The binder covered a largely hydrophobic surface on a PAS domain-containing protein from an unclassified Methylobacterium, where the target's first helix lies beside a sheet edged with arginines.

Target sequence: MTALELLRAVAHNAPVGVVVTDATIDLPGPTILYVNAAFGRLVGRDPGSLIGLSPRFMQGKETRRAQLDSFRRAMTAGVRFHGYLTNYRADGTRYRAEIDCRPLRSADGRIENFVSFEREVVRRVGR

The starting design was a minibinder of 74 residues that laid two helices across this surface.

Starting sequence: GNTPEDREKTRIDAAFLKFLKHELQFFQDLLALLEASGSRSGIAFDLMRIAREPIRSVKRQIRQTKERMRRRRQ

Structure prediction before any mutation:
């Protein structure tokens, strides 16, 4: 099995959202190739309906430009993005996402994919 | 404490702890599966490297959550 097939085998029941995209850098950004059930629950859509979309579909009025710019810069530079975005579910409600997105490189150093681990912020700092 | 607020905070922390333990298991299973596969692909090496960071971070969050619950009981 390929490394991505092994990832998918473990990810399908994981509690954290998992997203795999292609390496497209130009706008509108990368294309979703795989999401797990947890990510589908976060966005309120069937995982299959998300295949082929760009993650931009989750942005909305309260999504912070500075965080979007930081995420875009990290993807363009081929480095990790770890940060927080305000995202929107299919029904229009918002949630705060913690996103940890990383490039996956072939042996020759080309970025083939991005993988992202995403969860809703369940608790706010300050207890 | 035993206020309604303290009971709710404990309930939230317990649910979060359960989530964190499951998240830890996911990353540990991913790392173990990749290591056992013997794959030498660039993507496999990247995924193994990537899995180790969440393992450390989630373990830290588990410790912090347990300590918060312990302090609240006092």
């Amino acid at each position: 099995m390929t490394a991505l097939e092994l990832l998918r085998a473990v990810a399908h029941n994981a509690p954290v959202g998992v997203v795999v995209t292609d390496a497209t850098i130009d706008l509108p950004g990368p294309t979703i190739l795989y999401v797990n059930a947890a990510f589908g629950r976060l966005v309120g859509r069937d995982p299959g309906s998300l295949i082929g979309l760009s993650p931009r579909f989750m942005q909305g009025k309260e999504t912070r430009r500075a965080q979007l710019d930081s995420f875009r810069r990290a993807m363009t530079a081929g480095v990790r993005f770890h940060g927080y975005l305000t995202n929107y579910r299919a029904d229009g409600t918002r949630y705060r996402a913690e996103i940890d997105c990383r490039p996956l490189r072939s042996a020759d150093g080309r970025i083939e994919n991005f993988v992202s681990f995403e969860r809703e912020v369940v608790r706010r700092v300050g207890r | 404490g035993n206020t309604p607020e303290d009971r709710e905070k404990t309930r939230i922390d317990a649910a979060f702890l359960k989530f964190l333990k499951h998240e830890l298991q996911f990353f540990q299973d991913l790392l173990a599966l990749l290591e056992a596969s013997g794959s030498r692909s660039g993507i496999a090496f990247d995924l193994m490297r990537i899995a180790r960071e969440p393992i450390r971070s989630v373990k830290r969050q588990i410790r912090q959550t347990k300590e918060r619950m312990r302090r609240r009981r006092q």

The structures and binding effects described here, however plausible, were computed and not measured. Each mutant was made from the working design, meaning the best so far, and compared with it. All mutations were in the binder.

D46F replaced an aspartate in the binder's second helix that rested against target L104 and hydrogen-bonded to the backbone of target R105. The predicted consequence for complex formation was a large loss. No reliable binding arrangement emerged. A phenyl ring cannot accept the hydrogen bond, so the mutation probably removed a polar anchor.

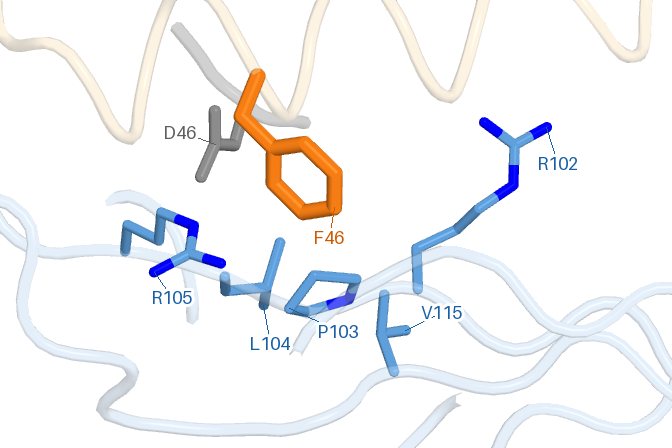
D46F is laid onto the earlier pose near target L104 and R105, with the old side chain gray, the new one orange and target residues blue. Here and below, any dashes link polar atoms that lie close in one sampled model; some don't hold up in repeat predictions, and the text doesn't count them.

H22L and S37F came together in the first helix, where H22 lay against target P15 and S37 grazed target L6. The computed binding outlook was strongly negative. L22 kept the proline contact and F37 settled on target L6, while binder L30 reached target V10 and binder E53 paired with target R102. These added contacts did not explain the loss, and neither mutation could be blamed alone.

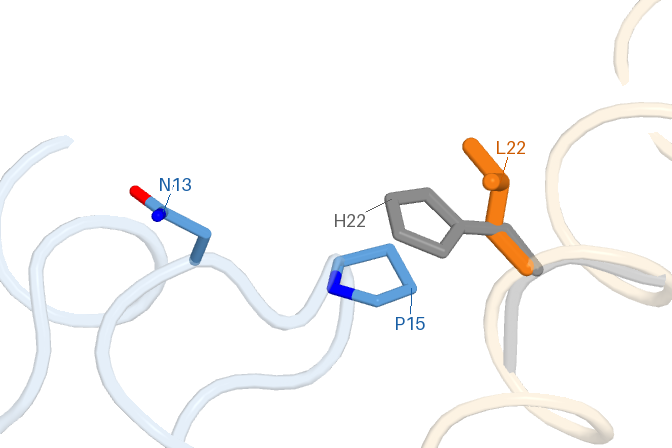
H22L is shown beside target N13 and P15.

E53N and Q61E altered the second helix, where E53 brushed target R80 and R102, and Q61 hydrogen-bonded to target R119. This mutant was predicted to bind far worse. The binder sat differently, with N53 making no lasting contact and E61 forming a salt bridge to target R80. Moving a negative charge along the helix may have favored a poorer alignment with the target's arginines.

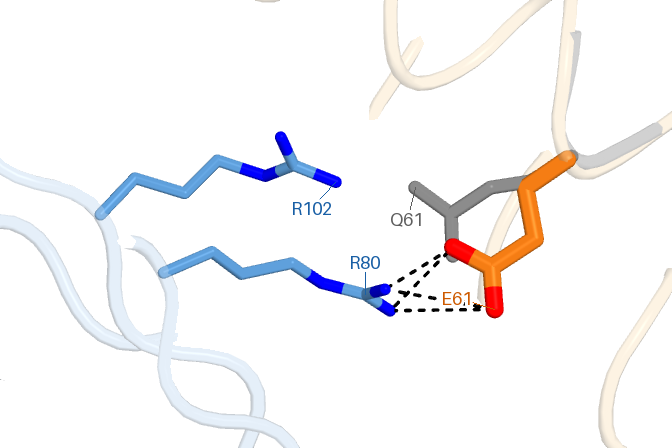
Q61E is shown near target R80 and R102, with the old binder laid onto the new pose.

L33W and L34R replaced neighboring leucines facing the target's helix, the former touching target L6 and V10, the latter target A3 and L6. The binder was expected to hold much more loosely than the working design. It could not be placed with confidence. A bulky ring, a charge against a nonpolar surface, or both may have spoiled the fit.

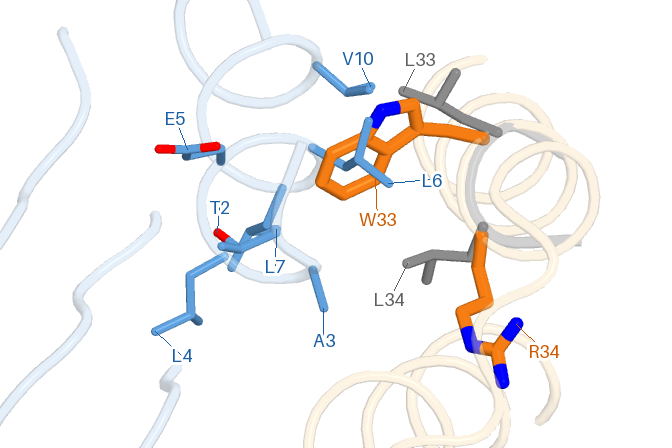
L33W and L34R are laid onto the earlier pose near target A3, L6 and V10.

E23N removed a first-helix glutamate that formed a salt bridge with target R119. Swapping in asparagine left a much weaker predicted binder. N23 only skimmed target V16, although binder L30 gained a contact with target V10. The shorter, neutral side chain presumably could not complement the nearby positive charge, and asparagine also tends to be less comfortable in a helix.

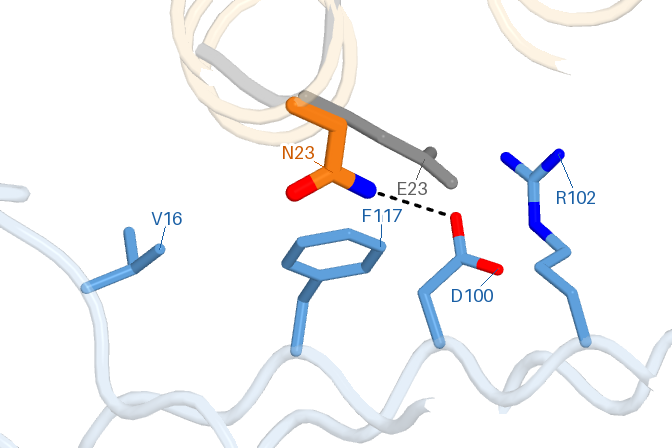
E23N is shown with target V16, D100, R102 and F117, with the old binder laid onto the new pose.

L33P changed only the leucine that lay against target L6 and V10. For complex formation, the modelled result was a heavy loss. No dependable pose was found. Proline lacks the backbone hydrogen that a helix uses for bonding, so it probably distorted the first helix while also giving up leucine's fit.

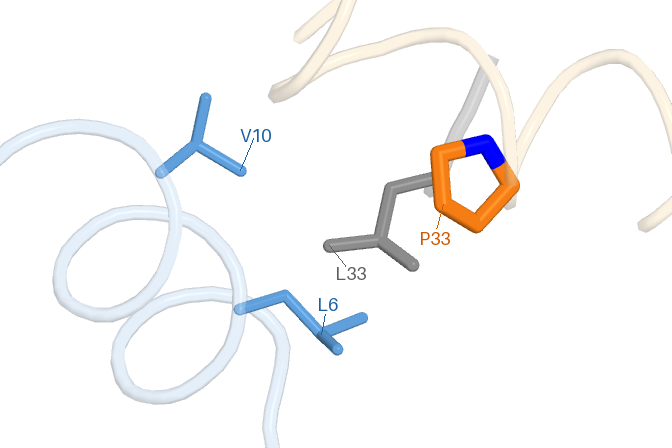
L33P is overlaid on the earlier pose beside target L6 and V10.

F27Y and I50S changed one residue in each helix. Both originals touched target F117, and I50 also leaned on target R102. The predicted outlook for binding was very poor. The mutant had no well-defined position on the target. Each mutation brought a hydroxyl toward a hydrophobic patch, where shedding water is likely costly, but their effects could not be separated.

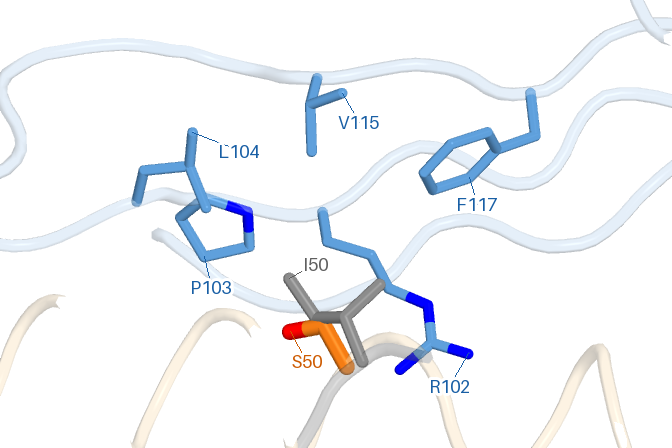
I50S is laid onto the earlier pose near target R102, V115 and F117.

F26V shrank a first-helix phenylalanine nestled among target V10, A11, A14, V16, V18 and F117. The mutant was computed to bind the target far worse. No convincing complex formed in the modelling. The ring had bridged the target's helix, loop and sheet, and valine was probably too short to fill that pocket.

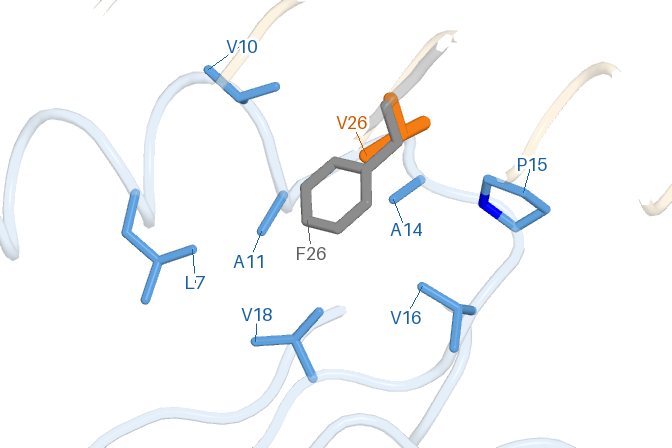
F26V is overlaid on the earlier pose among target V10, A11, A14, V16 and V18.

R71W replaced an arginine near the end of the second helix that had no lasting contact with the target. Predicted binding was about on par with the working design, and the mutation was not kept. W71 found no steady partner either, which likely explained the tolerance. Elsewhere, binder H22 gained a hydrogen bond to the backbone of target N13, without evident benefit.

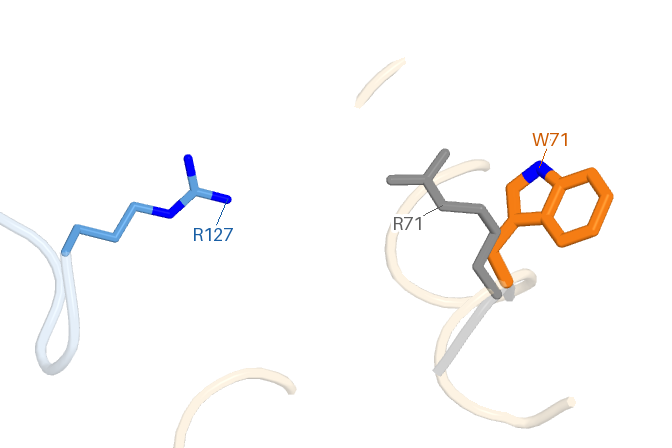
R71W is shown with target R127.

L47M altered a second-helix leucine seated against target A3, L7 and L104. Swapping in methionine was predicted to weaken binding greatly. M47 kept those partners and added target L4, which binder I43 lost, while binder L30 picked up target V10. The contacts alone did not account for so large a drop, though the flexible methionine may have fitted less snugly than branched leucine.

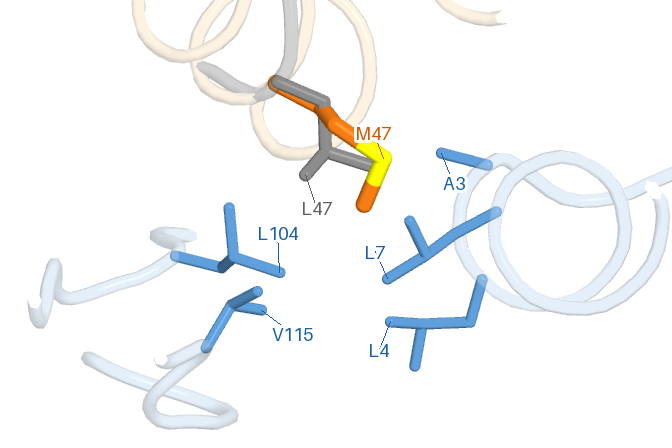
L47M is shown among target A3, L4, L7 and L104.

A44M enlarged a second-helix alanine that only just reached target A3. The expected effect on complex formation was a severe loss. The binder's placement became uncertain. A faint contact need not mean spare room, and methionine may have crowded the target's helix or the binder's own core.

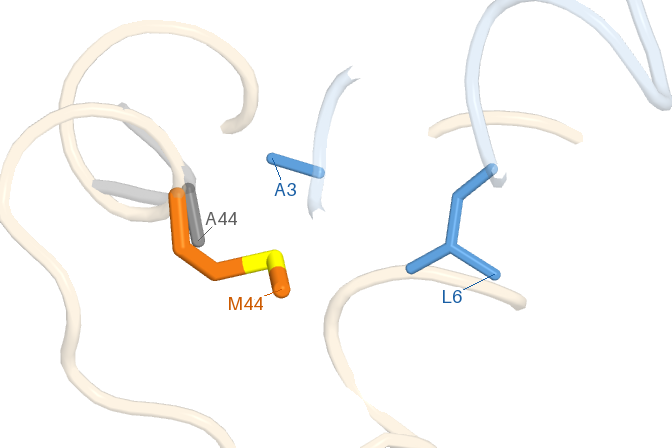
A44M is shown near target A3 and L6.

F19Y and H22R lay a turn apart in the first helix. Both old residues touched target P15, and F19 also met target R119. The computed binding outlook was positive, and the pair entered the working design. Y19 and R22 both stayed on the proline, Y19 without the R119 contact. R22 hydrogen-bonded to the backbone of target N13, and binder E53 formed a salt bridge with target R102.

A polar donor at position 22 may suit this loop, which would also fit the loss in the mutant carrying leucine there. However, similar bonds had appeared earlier without a gain, and neither mutation was tested alone.

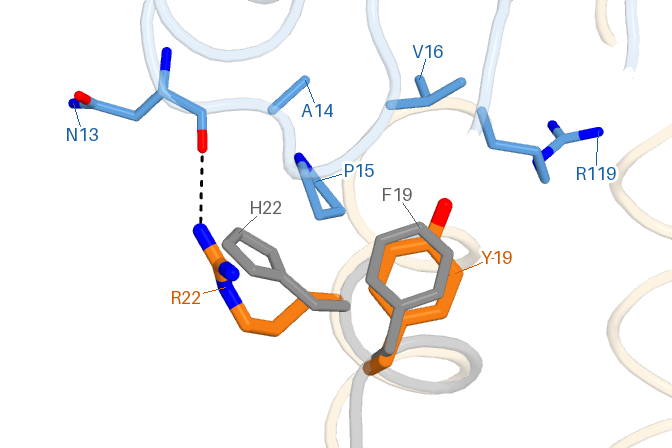
F19Y and H22R are shown with target N13, P15 and R119.

E23A and M69L were made on this new background, where E23 touched target V16 and paired with target R119, while M69 in the second helix had no steady partner. The mutant was predicted to bind much worse. A23 merely grazed target P15, and L69 stayed clear. Binder L33 gained target V10, but binder R22 lost its bond to target N13 and binder F26 lost target V18. Together with E23N, this suggested that the glutamate helped seat the first helix, although M69L may have contributed.

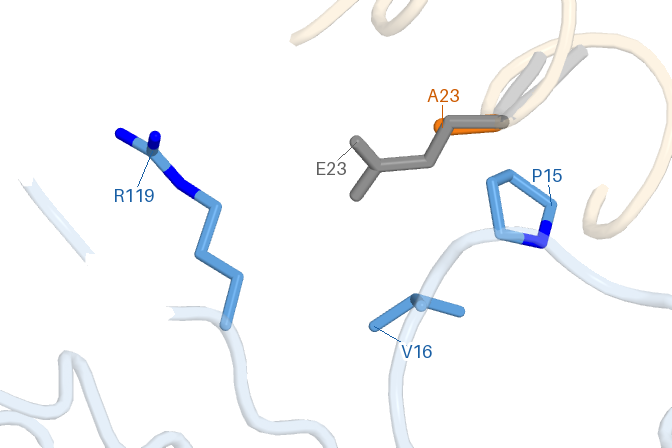
E23A is shown beside target P15, V16 and R119.

I12T and I50R replaced a first-helix isoleucine that by then made no lasting contact and the second-helix isoleucine resting on target R102 and F117. The modelled binder was far looser than the working design. No trustworthy pose remained. Arginine at position 50 would put a positive charge beside target R102 and, like the earlier serine, a polar group on a hydrophobic patch, making it the likelier cause.

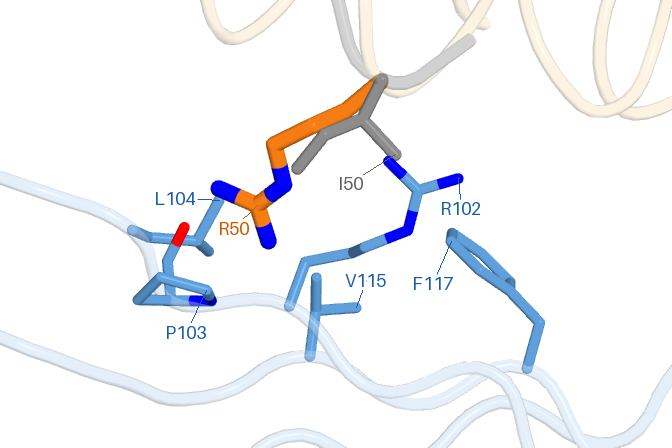
I50R is laid onto the earlier pose near target R102, L104 and F117.

P54K replaced a proline within the second helix that had no stable contact with the target. Swapping in lysine gave a stronger predicted binder, which became the working design. K54 formed a salt bridge with target D100, though it also lay near the positive target R102. Binder L33 regained target V10, binder R68 approached the like-charged target R124, and binder E23 lost its salt bridge to target R119. The new charge pair, a more regular helix without proline, or both probably outweighed the costs.

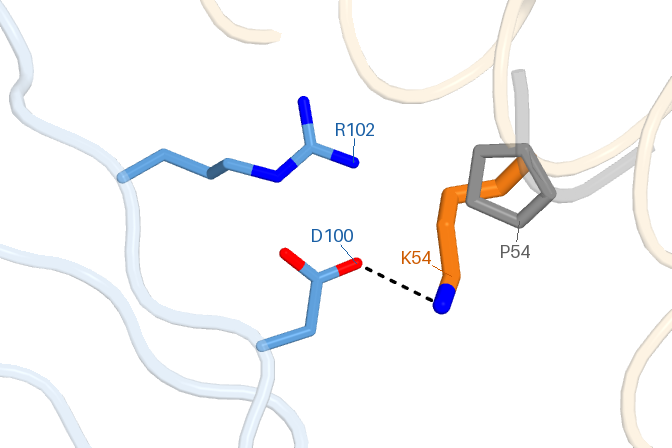
P54K is shown with target D100 and R102.

L30P and G42S changed a first-helix leucine lying on target L7 and a second-helix glycine that skimmed target R105, S106 and A107. The computed consequence for complex formation was a large loss. The mutant could not be positioned reliably. Proline probably disrupted the first helix, as suspected for L33P, although serine might also have crowded the target's loop.

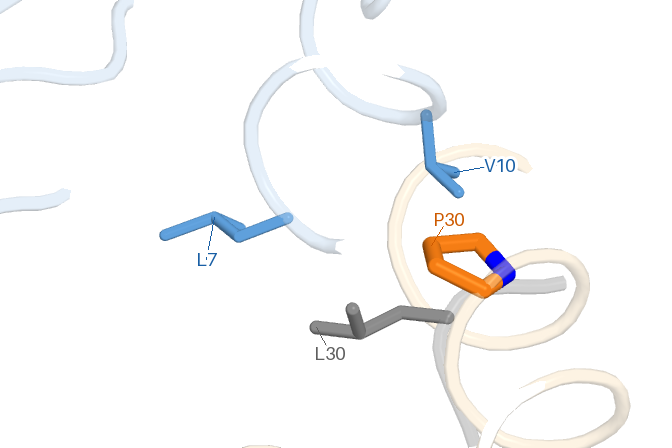
L30P is overlaid on the earlier pose beside target L7 and V10.

The best design overall carried F19Y, H22R and P54K. It was predicted to bind far better than the starting design, with a confidently modelled interface.

Final sequence: GNTPEDREKTRIDAAFLKYLKRELQFFQDLLALLEASGSRSGIAFDLMRIAREKIRSVKRQIRQTKERMRRRRQ

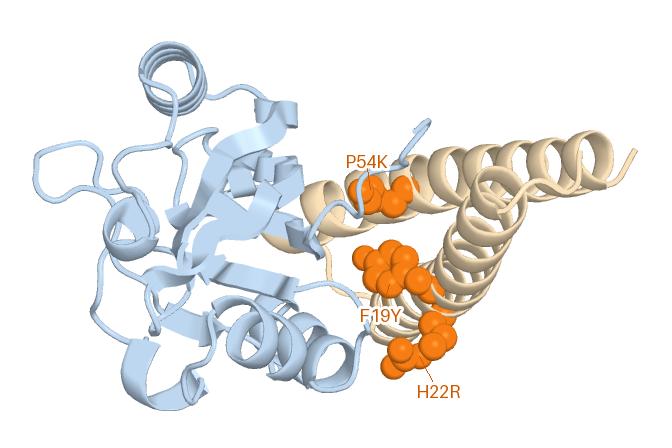
The whole final complex is shown with the target pale blue, the binder pale orange and the side chains changed by F19Y, H22R and P54K as orange spheres.

The predictions favored a binder with a closely fitted hydrophobic center. That meant a large aromatic ring at binder position 26, nonpolar F27 and I50 over target F117, and branched aliphatic side chains at 30, 33, 34, 43 and 47 against the target's helix. Position 44 was best left small, and binder I43 and D46 secured the strand through hydrogen bonds to the backbone of target R105.

Around that center, they favored polar side chains matched to their neighbors: binder Y19 and R22 together over target P15, an acid at 53 facing target R80 and R102, and lysine at 54 near target D100. Glutamate remained the preferred residue at binder position 23, even though its salt bridge was absent from the final model. The changes to avoid were prolines in the contacting helices, a smaller residue at 26, loss of the acids at 23 and 46, and added bulk or polarity in the hydrophobic center, where even methionine in place of leucine was predicted to weaken binding sharply.